Student: Which surface of the target does this binder cover?

Tutor: Mostly a patch of strands and neighbouring loops, where hydrophobic side chains lie among polar and charged ones. The target is UPF0450 protein C17orf58 homolog isoform X3 from Diprotodontia, possibly just one domain of it. Every structure and outcome we discuss is computed, not measured.

Student: The target sequence is: MPSERAFWLLCLLIGSSSETPVTERKDTSHMEKTCETGCKWDMDEKEFYCMSEFAVNGIVHDVEVLGEGIRLVTLLVNSHGLYKTNRLYITPDGFFFQVHVLVLDSSSCNKAYADFKFGSRYIVMGHIYHKRRQLSTALLQVLQGRLRPGDGLLRSSSSYVKRFNRKRDEKIQRAAHTKCI

The starting design, a 65-residue minibinder, is: VIDFEEFLKYVKKFYKKKRKKSGKKSSKKALKQFIKNAKILFKNNADDEGTIDKDELLYILKILQ

Here is the predicted structure of the unmutated complex.
Amino acid sequence: MPSERAFWLLCLLIGSSSETPVTERKDTSHMEKTCETGCKWDMDEKEFYCMSEFAVNGIVHDVEVLGEGIRLVTLLVNSHGLYKTNRLYITPDGFFFQVHVLVLDSSSCNKAYADFKFGSRYIVMGHIYHKRRQLSTALLQVLQGRLRPGDGLLRSSSSYVKRFNRKRDEKIQRAAHTKCI
Amino acid sequence: VIDFEEFLKYVKKFYKKKRKKSGKKSSKKALKQFIKNAKILFKNNADDEGTIDKDELLYILKILQ
């Protein structure tokens, strides 16, 4: 029994997805400035929340540049700022938690996709470093053991980083109370 | 919500407590610099109405520590 409802759902999924199974999409529609706009554009907060392994909000306590496009960011987060933690490694620091996040800028983008200003509060959603095979041997040598399993891992293609405000916080809270597929 | 006037009261109280704990004498120059740094952090986190929440106050005090 082919359902018109199944057809509608399929159209909604295709229409709202930036990824479609069409091989013609391999056309080089890449433009000189597309690199800057192709670094994670126009995904909504629900989509990022659901695909992310962690979601927090907190204040930037430290930013360490380890190399070109490689930053290690330390966030201070409290219990109110833990939307989704799963296996995220958090370190107590008085009444706060420290969260360490490796930030990798795309090699196809010359600019950092997020600025992580010291002393500013951000909403951050991304993936968790589980295995060394997620990163090249060269990168692991640059890190020199600074990255532990359970630390955050942010890539421009799959991460959300925006300044905190109450409206964004409410969106993430709603995403947290809504079932992901 | 905490406006700038209330924030400064908390920051000055925090500074006095910090100086007593260290046993160091406060100076006008050191206090002035401390307040300058606190103002920057407040501005970085204040909303459109010029206020911060309690969590942001505690974050800022931790950074100033």
């Amino acid at each position: 029994m082919p359902s018109e409802r199944a057809f509608w759902l399929l159209c909604l999924l295709i229409g709202s997805s930036s990824e479609t199974p069409v091989t013609e999409r391999k056309d080089t529609s890449h433009m000189e400035k597309t690199c800057e706009t192709g670094c994670k554009w126009d995904m909504d907060e629900k989509e990022f929340y659901c695909m992310s392994e962690f979601a927090v909000n907190g204040i930037v306590h430290d930013v360490e540049v380890l190399g070109e496009g490689i930053r290690l960011v330390t966030l201070l987060v409290n219990s109110h700022g833990l939307y989704k933690t799963n296996r995220l490694y958090i370190t107590p620091d008085g009444f706060f938690f420290q969260v360490h996040v490796l930030v990798l800028d795309s090699s196809s983008c010359n600019k950092a996709y997020a600025d992580f200003k010291f002393g500013s509060r951000y909403i951050v959603m991304g993936h968790i470093y589980h295995k060394r095979r997620q990163l090249s041997t060269a990168l692991l040598q640059v890190l020199q053991g600074r990255l532990r399993p359970g630390d955050g891992l942010l890539r421009s293609s799959s991460s959300y980083v925006k300044r905190f405000n109450r409206k964004r916080d409410e969106k993430i809270q709603r995403a947290a109370h809504t079932k992901c597929i | 919500v905490i406006d700038f006037e209330e924030f400064l009261k908390y920051v000055k109280k925090f500074y006095k407590k910090k100086r007593k704990k260290s046993g160091k004498k406060s100076s006008k120059k050191a206090l002035k610099q401390f307040i300058k740094n606190a103002k920057i952090l407040f501005k970085n986190n204040a909303d459109d109405e010029g206020t911060i929440d309690k969590d942001e106050l505690l974050y800022i005090l931790k950074i100033l520590q």

Each round makes a substitution in the template, the best binder so far. The binder's Ile63, in helix 3, rests against target Ile59 and Phe118. Up, down, or flat: predicted binding after p.Ile63Ala?

Tutor: Down, by a lot. The variant has no reliable modelled pose. Alanine probably leaves too little side chain to cover those hydrophobic residues.

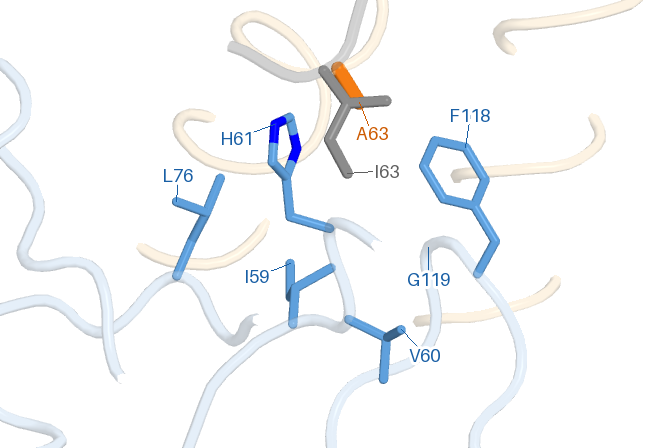
The p.Ile63Ala site near target Ile59 and Phe118, with the old side chain gray, the new one orange and target residues blue. Dashes in these pictures mark polar contacts in a single prediction; the text goes by what most predictions agree on, which may be fewer bonds.

Student: Consider p.Lys62Glu. This helix 3 lysine forms a salt bridge with target Asp93 and lies against Phe96. Does the change raise, lower, or preserve predicted binding?

Tutor: Lowers it. Glutamate still meets Phe96, but puts a negative charge beside Asp93, and binder Leu58 loses its own Phe96 contact. Trading attraction for repulsion is the likely cost.

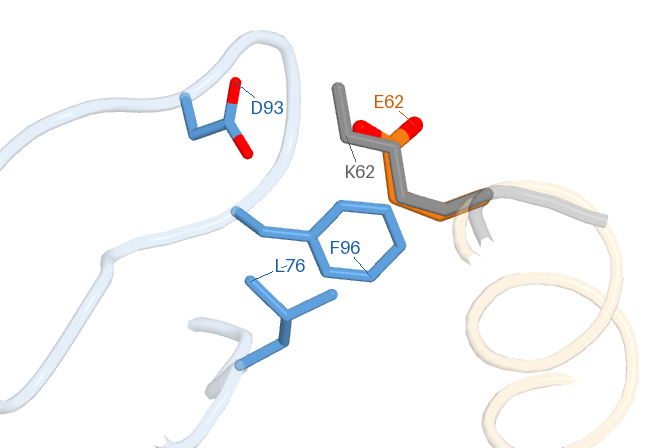
The p.Lys62Glu site with target Asp93 and Phe96.

Student: Binder Asn44, in helix 2, hydrogen-bonds through its backbone to target Arg163. If the template acquires p.Asn44Leu, which way would binding move?

Tutor: Sharply downward, the predictions say, and the binder cannot be placed with confidence. Leucine has the same backbone atoms, so the side chain seems to matter too, perhaps because the surroundings are polar.

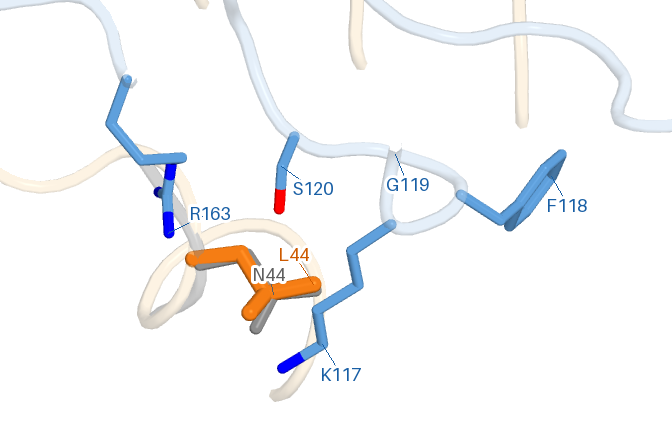
The p.Asn44Leu variant laid onto the template's pose, near target Lys117 and Arg163.

Student: Take the same asparagine and its bond to Arg163. Is computed binding up, down, or flat after p.Asn44Asp?

Tutor: Down. Aspartate keeps the backbone bond and adds a salt bridge to target Lys117, so the contacts don't explain the loss. The neutral amide may simply suit this spot better than either a charge or a hydrocarbon.

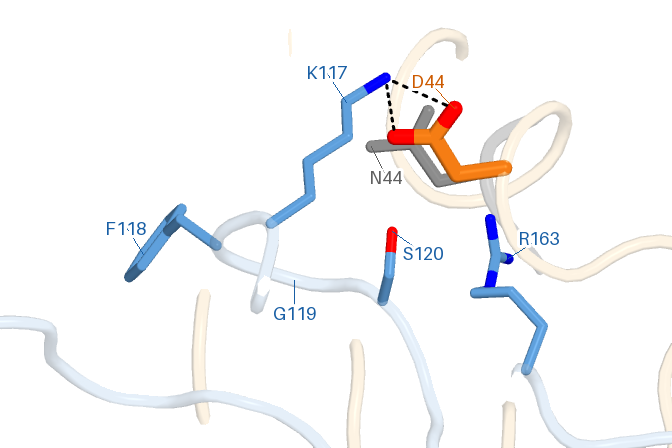
The p.Asn44Asp site with target Lys117 and Arg163.

Student: Consider p.Leu41Ile, in helix 2, where leucine sits against target Gly119. Does it raise, lower, or preserve modelled binding?

Tutor: Lowers it greatly, although isoleucine still touches Gly119. Glycine has no side chain, so the fit is against the target's backbone, and branching nearer the helix may spoil it. The contacts alone don't show why.

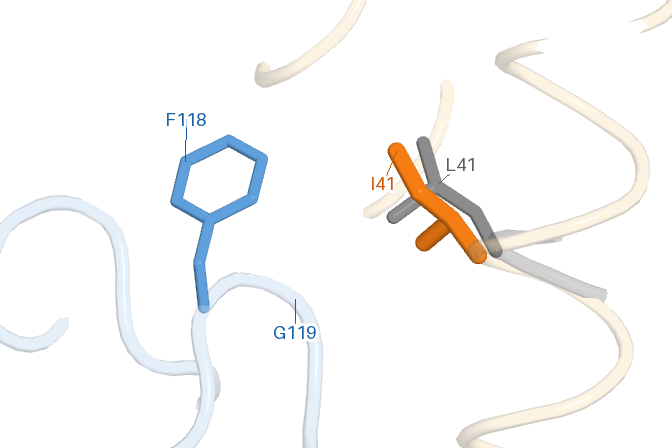
The p.Leu41Ile site with target Phe118 and Gly119.

Student: Binder Tyr59, in helix 3, touches target Ile59, Leu76, Val77, Phe96 and Arg121, and hydrogen-bonds to both the backbone and side chain of Asn78. Where would p.Tyr59Arg take binding?

Tutor: Far downward in the prediction, with no trustworthy pose. Tyrosine offers a ring to hydrophobic neighbours and a hydroxyl to a polar one. Arginine probably cannot fill both roles, and it would bring positive charge near Arg121.

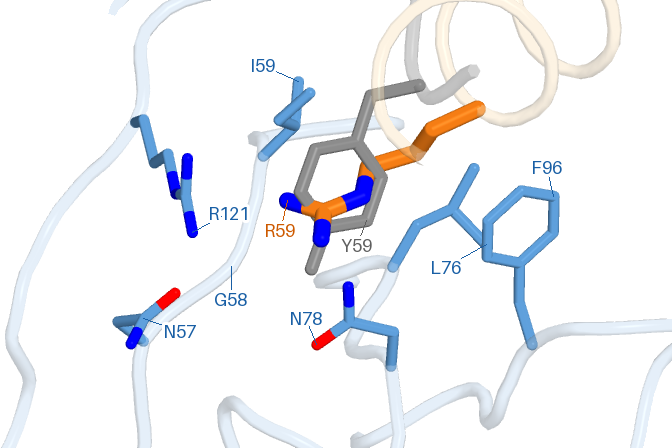
The p.Tyr59Arg site with target Ile59, Leu76, Asn78, Phe96 and Arg121.

Student: Binder Leu58, also in helix 3, leans on target Phe96. Up, down, or flat: expected binding after p.Leu58Ile?

Tutor: Down. The Phe96 contact survives, so the cause is unclear. Isoleucine may meet the ring less snugly, or sit less comfortably in a helix.

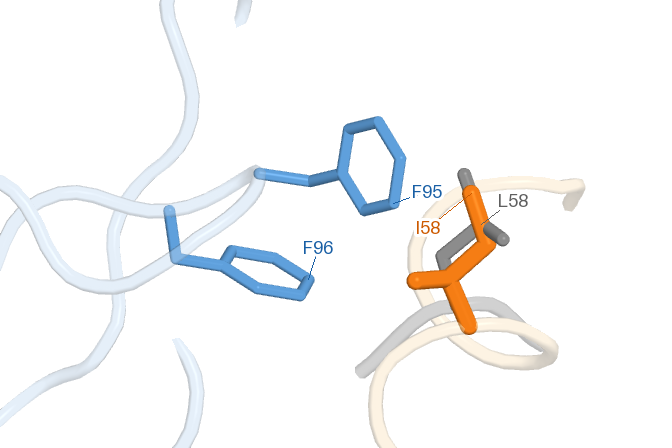
The p.Leu58Ile site with target Phe95 and Phe96.

Student: Consider p.Leu41Ser, back at the leucine against target Gly119. Is predicted binding raised, lowered, or preserved?

Tutor: Lowered heavily. Serine makes no lasting contact with the target, and binder Tyr59 loses touch with target Leu76. Together with the isoleucine result, this suggests that both the bulk and the shape of leucine help seat the binder.

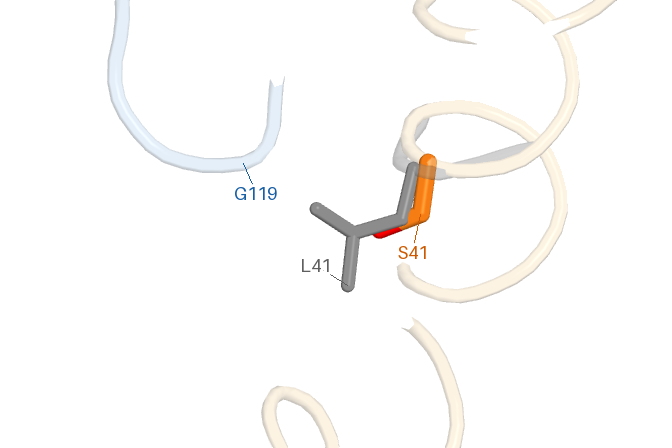
The p.Leu41Ser site with target Gly119.

Student: Binder Asp55, in helix 3, hydrogen-bonds to target Asn78 and His80. Supposing the template gains p.Asp55Trp, which direction would binding move?

Tutor: Downward, by the computation. Tryptophan rests on Asn78 but makes neither bond. Binder Asn45 also loses its bond to the target's Arg121 backbone, while binder Tyr59 and Ile63 lose target Val77 and Ile59, respectively. The large ring probably disturbs the surrounding fit.

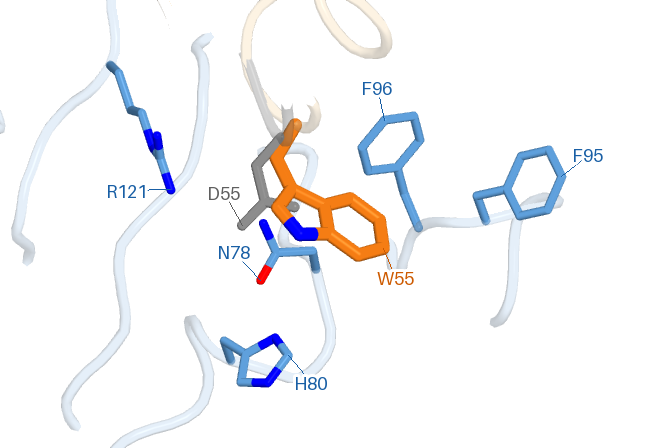
The p.Asp55Trp site with target Asn78, His80 and Phe96.

Student: And p.Asp55Ser, at that same partner of Asn78 and His80: is modelled binding up, down, or flat?

Tutor: Down, and steeply. Serine bonds to Asn78 but not His80, and binder Tyr59 loses a hydrogen bond to Asn78. Neither replacement links both target residues, which suggests that aspartate's two-pronged carboxylate is what fits here.

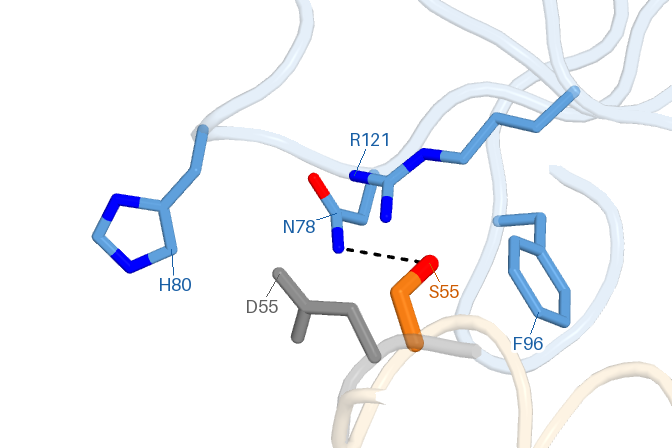
The p.Asp55Ser site with target Asn78 and His80.

Student: Consider p.Lys17Leu, in helix 1, where the lysine has no consistent contact with the target. Does it raise, lower, or preserve predicted binding?

Tutor: Raises it, so this variant becomes the template. Leucine makes no consistent contact either, but the pose shifts. It might stabilise the helix or alter the binder's own packing, though no direct contact accounts for the gain.

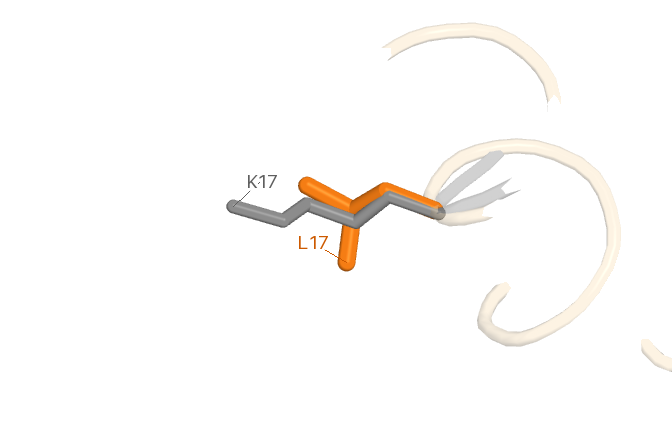
The p.Lys17Leu site, with the old binder laid onto the new pose and no target residue near enough to draw.

Student: Binder Asn45, in helix 2, hydrogen-bonds to the backbone of target Gly119 and Arg121. If the new template acquires p.Asn45Lys, where would binding go?

Tutor: A long way downward, as modelled, and no dependable pose emerges. A short amide can both donate and accept hydrogen bonds along an exposed backbone. Lysine is longer, only donates, and is positive like Arg121, so it probably cannot stand in.

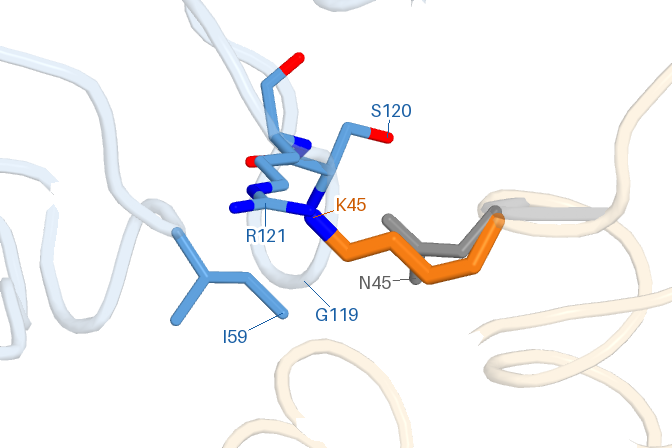
The p.Asn45Lys variant laid onto the template's pose, near target Gly119, Ser120 and Arg121.

Student: Return to binder Lys62, paired with target Asp93 and lying on Phe96. Up, down, or flat: computed binding after p.Lys62Tyr?

Tutor: Down. Tyrosine touches target His61, Leu76, Asp93 and Phe96 and hydrogen-bonds to Asp93. But the salt bridge is gone, the pose shifts, and binder Tyr59 loses packing and a hydrogen bond with target Asn78. As with glutamate, the missing positive charge is a plausible cause, and the wider contact does not compensate.

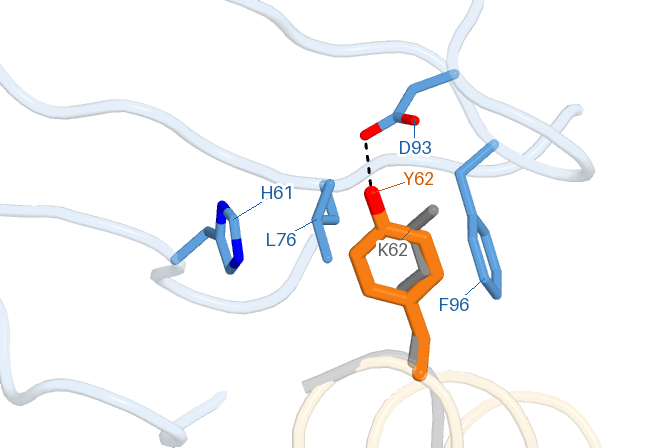
The p.Lys62Tyr site with target His61, Leu76, Asp93 and Phe96.

Student: Consider p.Leu41Asp, again replacing the leucine on target Gly119. Does expected binding rise, fall, or hold?

Tutor: It falls a great deal. Aspartate leaves Gly119 and pairs with target Arg25, while binder Asp53 gains a salt bridge to target Arg166. Those charge pairs apparently cannot replace leucine's close hydrophobic fit, which isoleucine and serine also seem unable to reproduce.

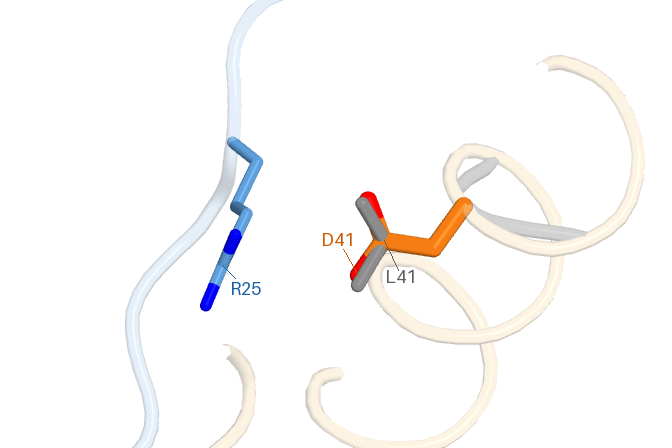
The p.Leu41Asp site with target Arg25, the old binder laid onto the new pose.

Student: Binder Asp53, in the loop before helix 3, forms a salt bridge with target Arg121. With p.Asp53Glu in the template, which direction would binding move?

Tutor: Strongly downward, according to the prediction. Glutamate pairs with target Arg166 instead, the pose shifts, and binder Leu58 comes off target Phe96. The charge is unchanged, so the extra length probably puts it in a less useful place.

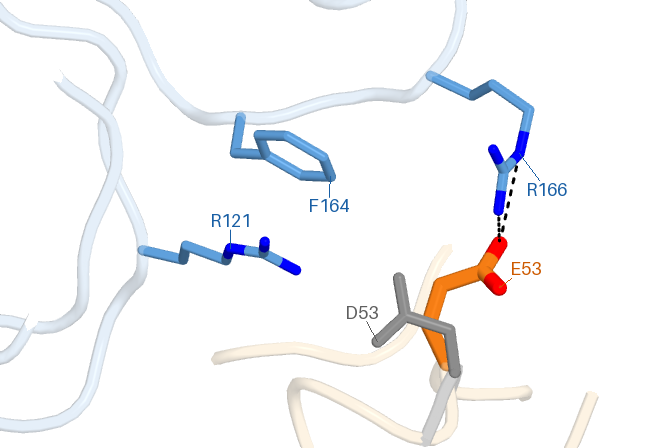
The p.Asp53Glu site with target Arg121, Phe164 and Arg166.

Student: For the same aspartate bridging to Arg121, is predicted binding up, down, or flat after p.Asp53Gln?

Tutor: Down, by a wide margin. Glutamine only grazes target Arg121, Phe164 and Arg166, and binder Asp55 loses its bond to target His80. Both replacements are longer than aspartate and neither keeps the Arg121 bridge, so a short acid seems to suit this position.

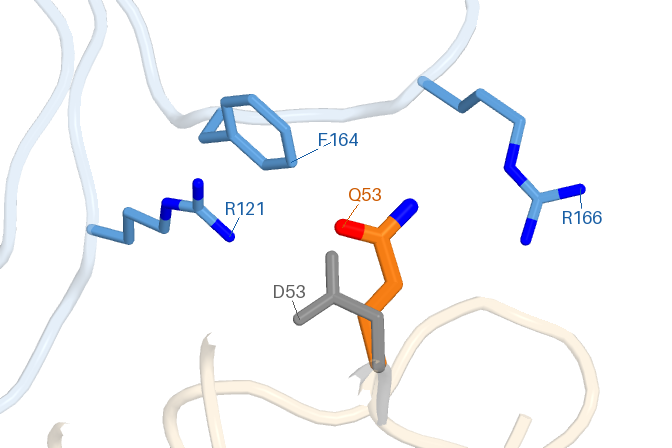
The p.Asp53Gln site with target Arg121, Phe164 and Arg166, the old binder laid onto the new pose.

Student: Consider p.Ile63Leu, at the isoleucine resting on target Ile59 and Phe118. Does it raise, lower, or preserve modelled binding?

Tutor: Raises it, and the substitution joins the template. Leucine keeps both contacts and also reaches target His61. Given the alanine result, this site appears to reward hydrophobic bulk, and leucine's branch, farther from the backbone, may cover it better.

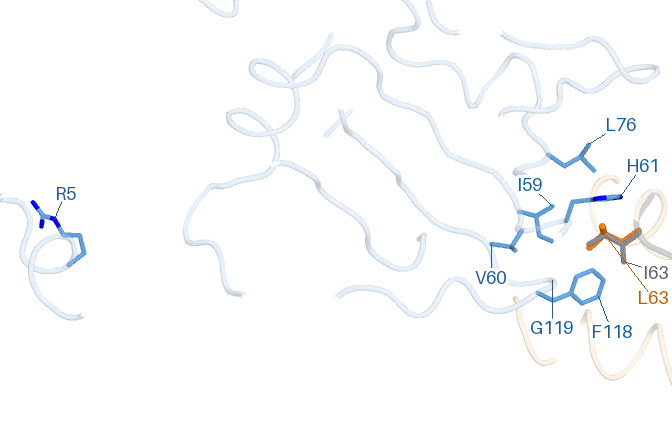
The p.Ile63Leu site with target Ile59, His61 and Phe118.

Student: Which design comes out best overall?

Tutor: The one carrying p.Lys17Leu/p.Ile63Leu. Its predicted binding is far better than the starting design's, and its interface is modelled with confidence.

Its sequence is: VIDFEEFLKYVKKFYKLKRKKSGKKSSKKALKQFIKNAKILFKNNADDEGTIDKDELLYILKLLQ

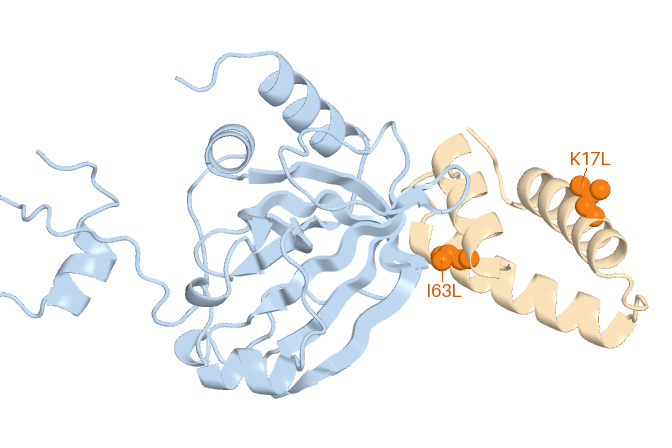
The final complex, with the target pale blue, the binder pale orange and the p.Lys17Leu/p.Ile63Leu side chains as orange spheres.

Student: So what does this target want from a binder?

Tutor: The predictions favor a closely fitted hydrophobic centre on helix 3. Binder Tyr59 lies among target Ile59, Leu76, Val77 and Phe96 and bonds to Asn78. Binder Leu58 covers target Phe96, and Leu63 covers target Ile59, His61 and Phe118. From helix 2, Leu41 fits against target Gly119.

Around that centre, they favor precisely placed polar groups: asparagine at binder 44 by target Arg163, asparagine at 45 for the backbone of Gly119 and Arg121, and lysine at 62 for Asp93. Aspartate at 53 pairs with target Arg121 and, in the final model, Arg166. Aspartate at 55 links target Asn78 and His80 and, in that model, Arg121 too. Binder Glu56 also pairs with Arg121, though no round tests it. Away from the interface, leucine is preferred to lysine at 17.

They disfavor shrinking the hydrophobic side chains or making them charged, lengthening the acid at 53, and facing target Asp93 with another acid. Even conservative swaps need care, since leucine outperforms isoleucine at 41, 58 and 63. And a new salt bridge or a broader contact is no assurance of better predicted binding, especially when it displaces an existing one.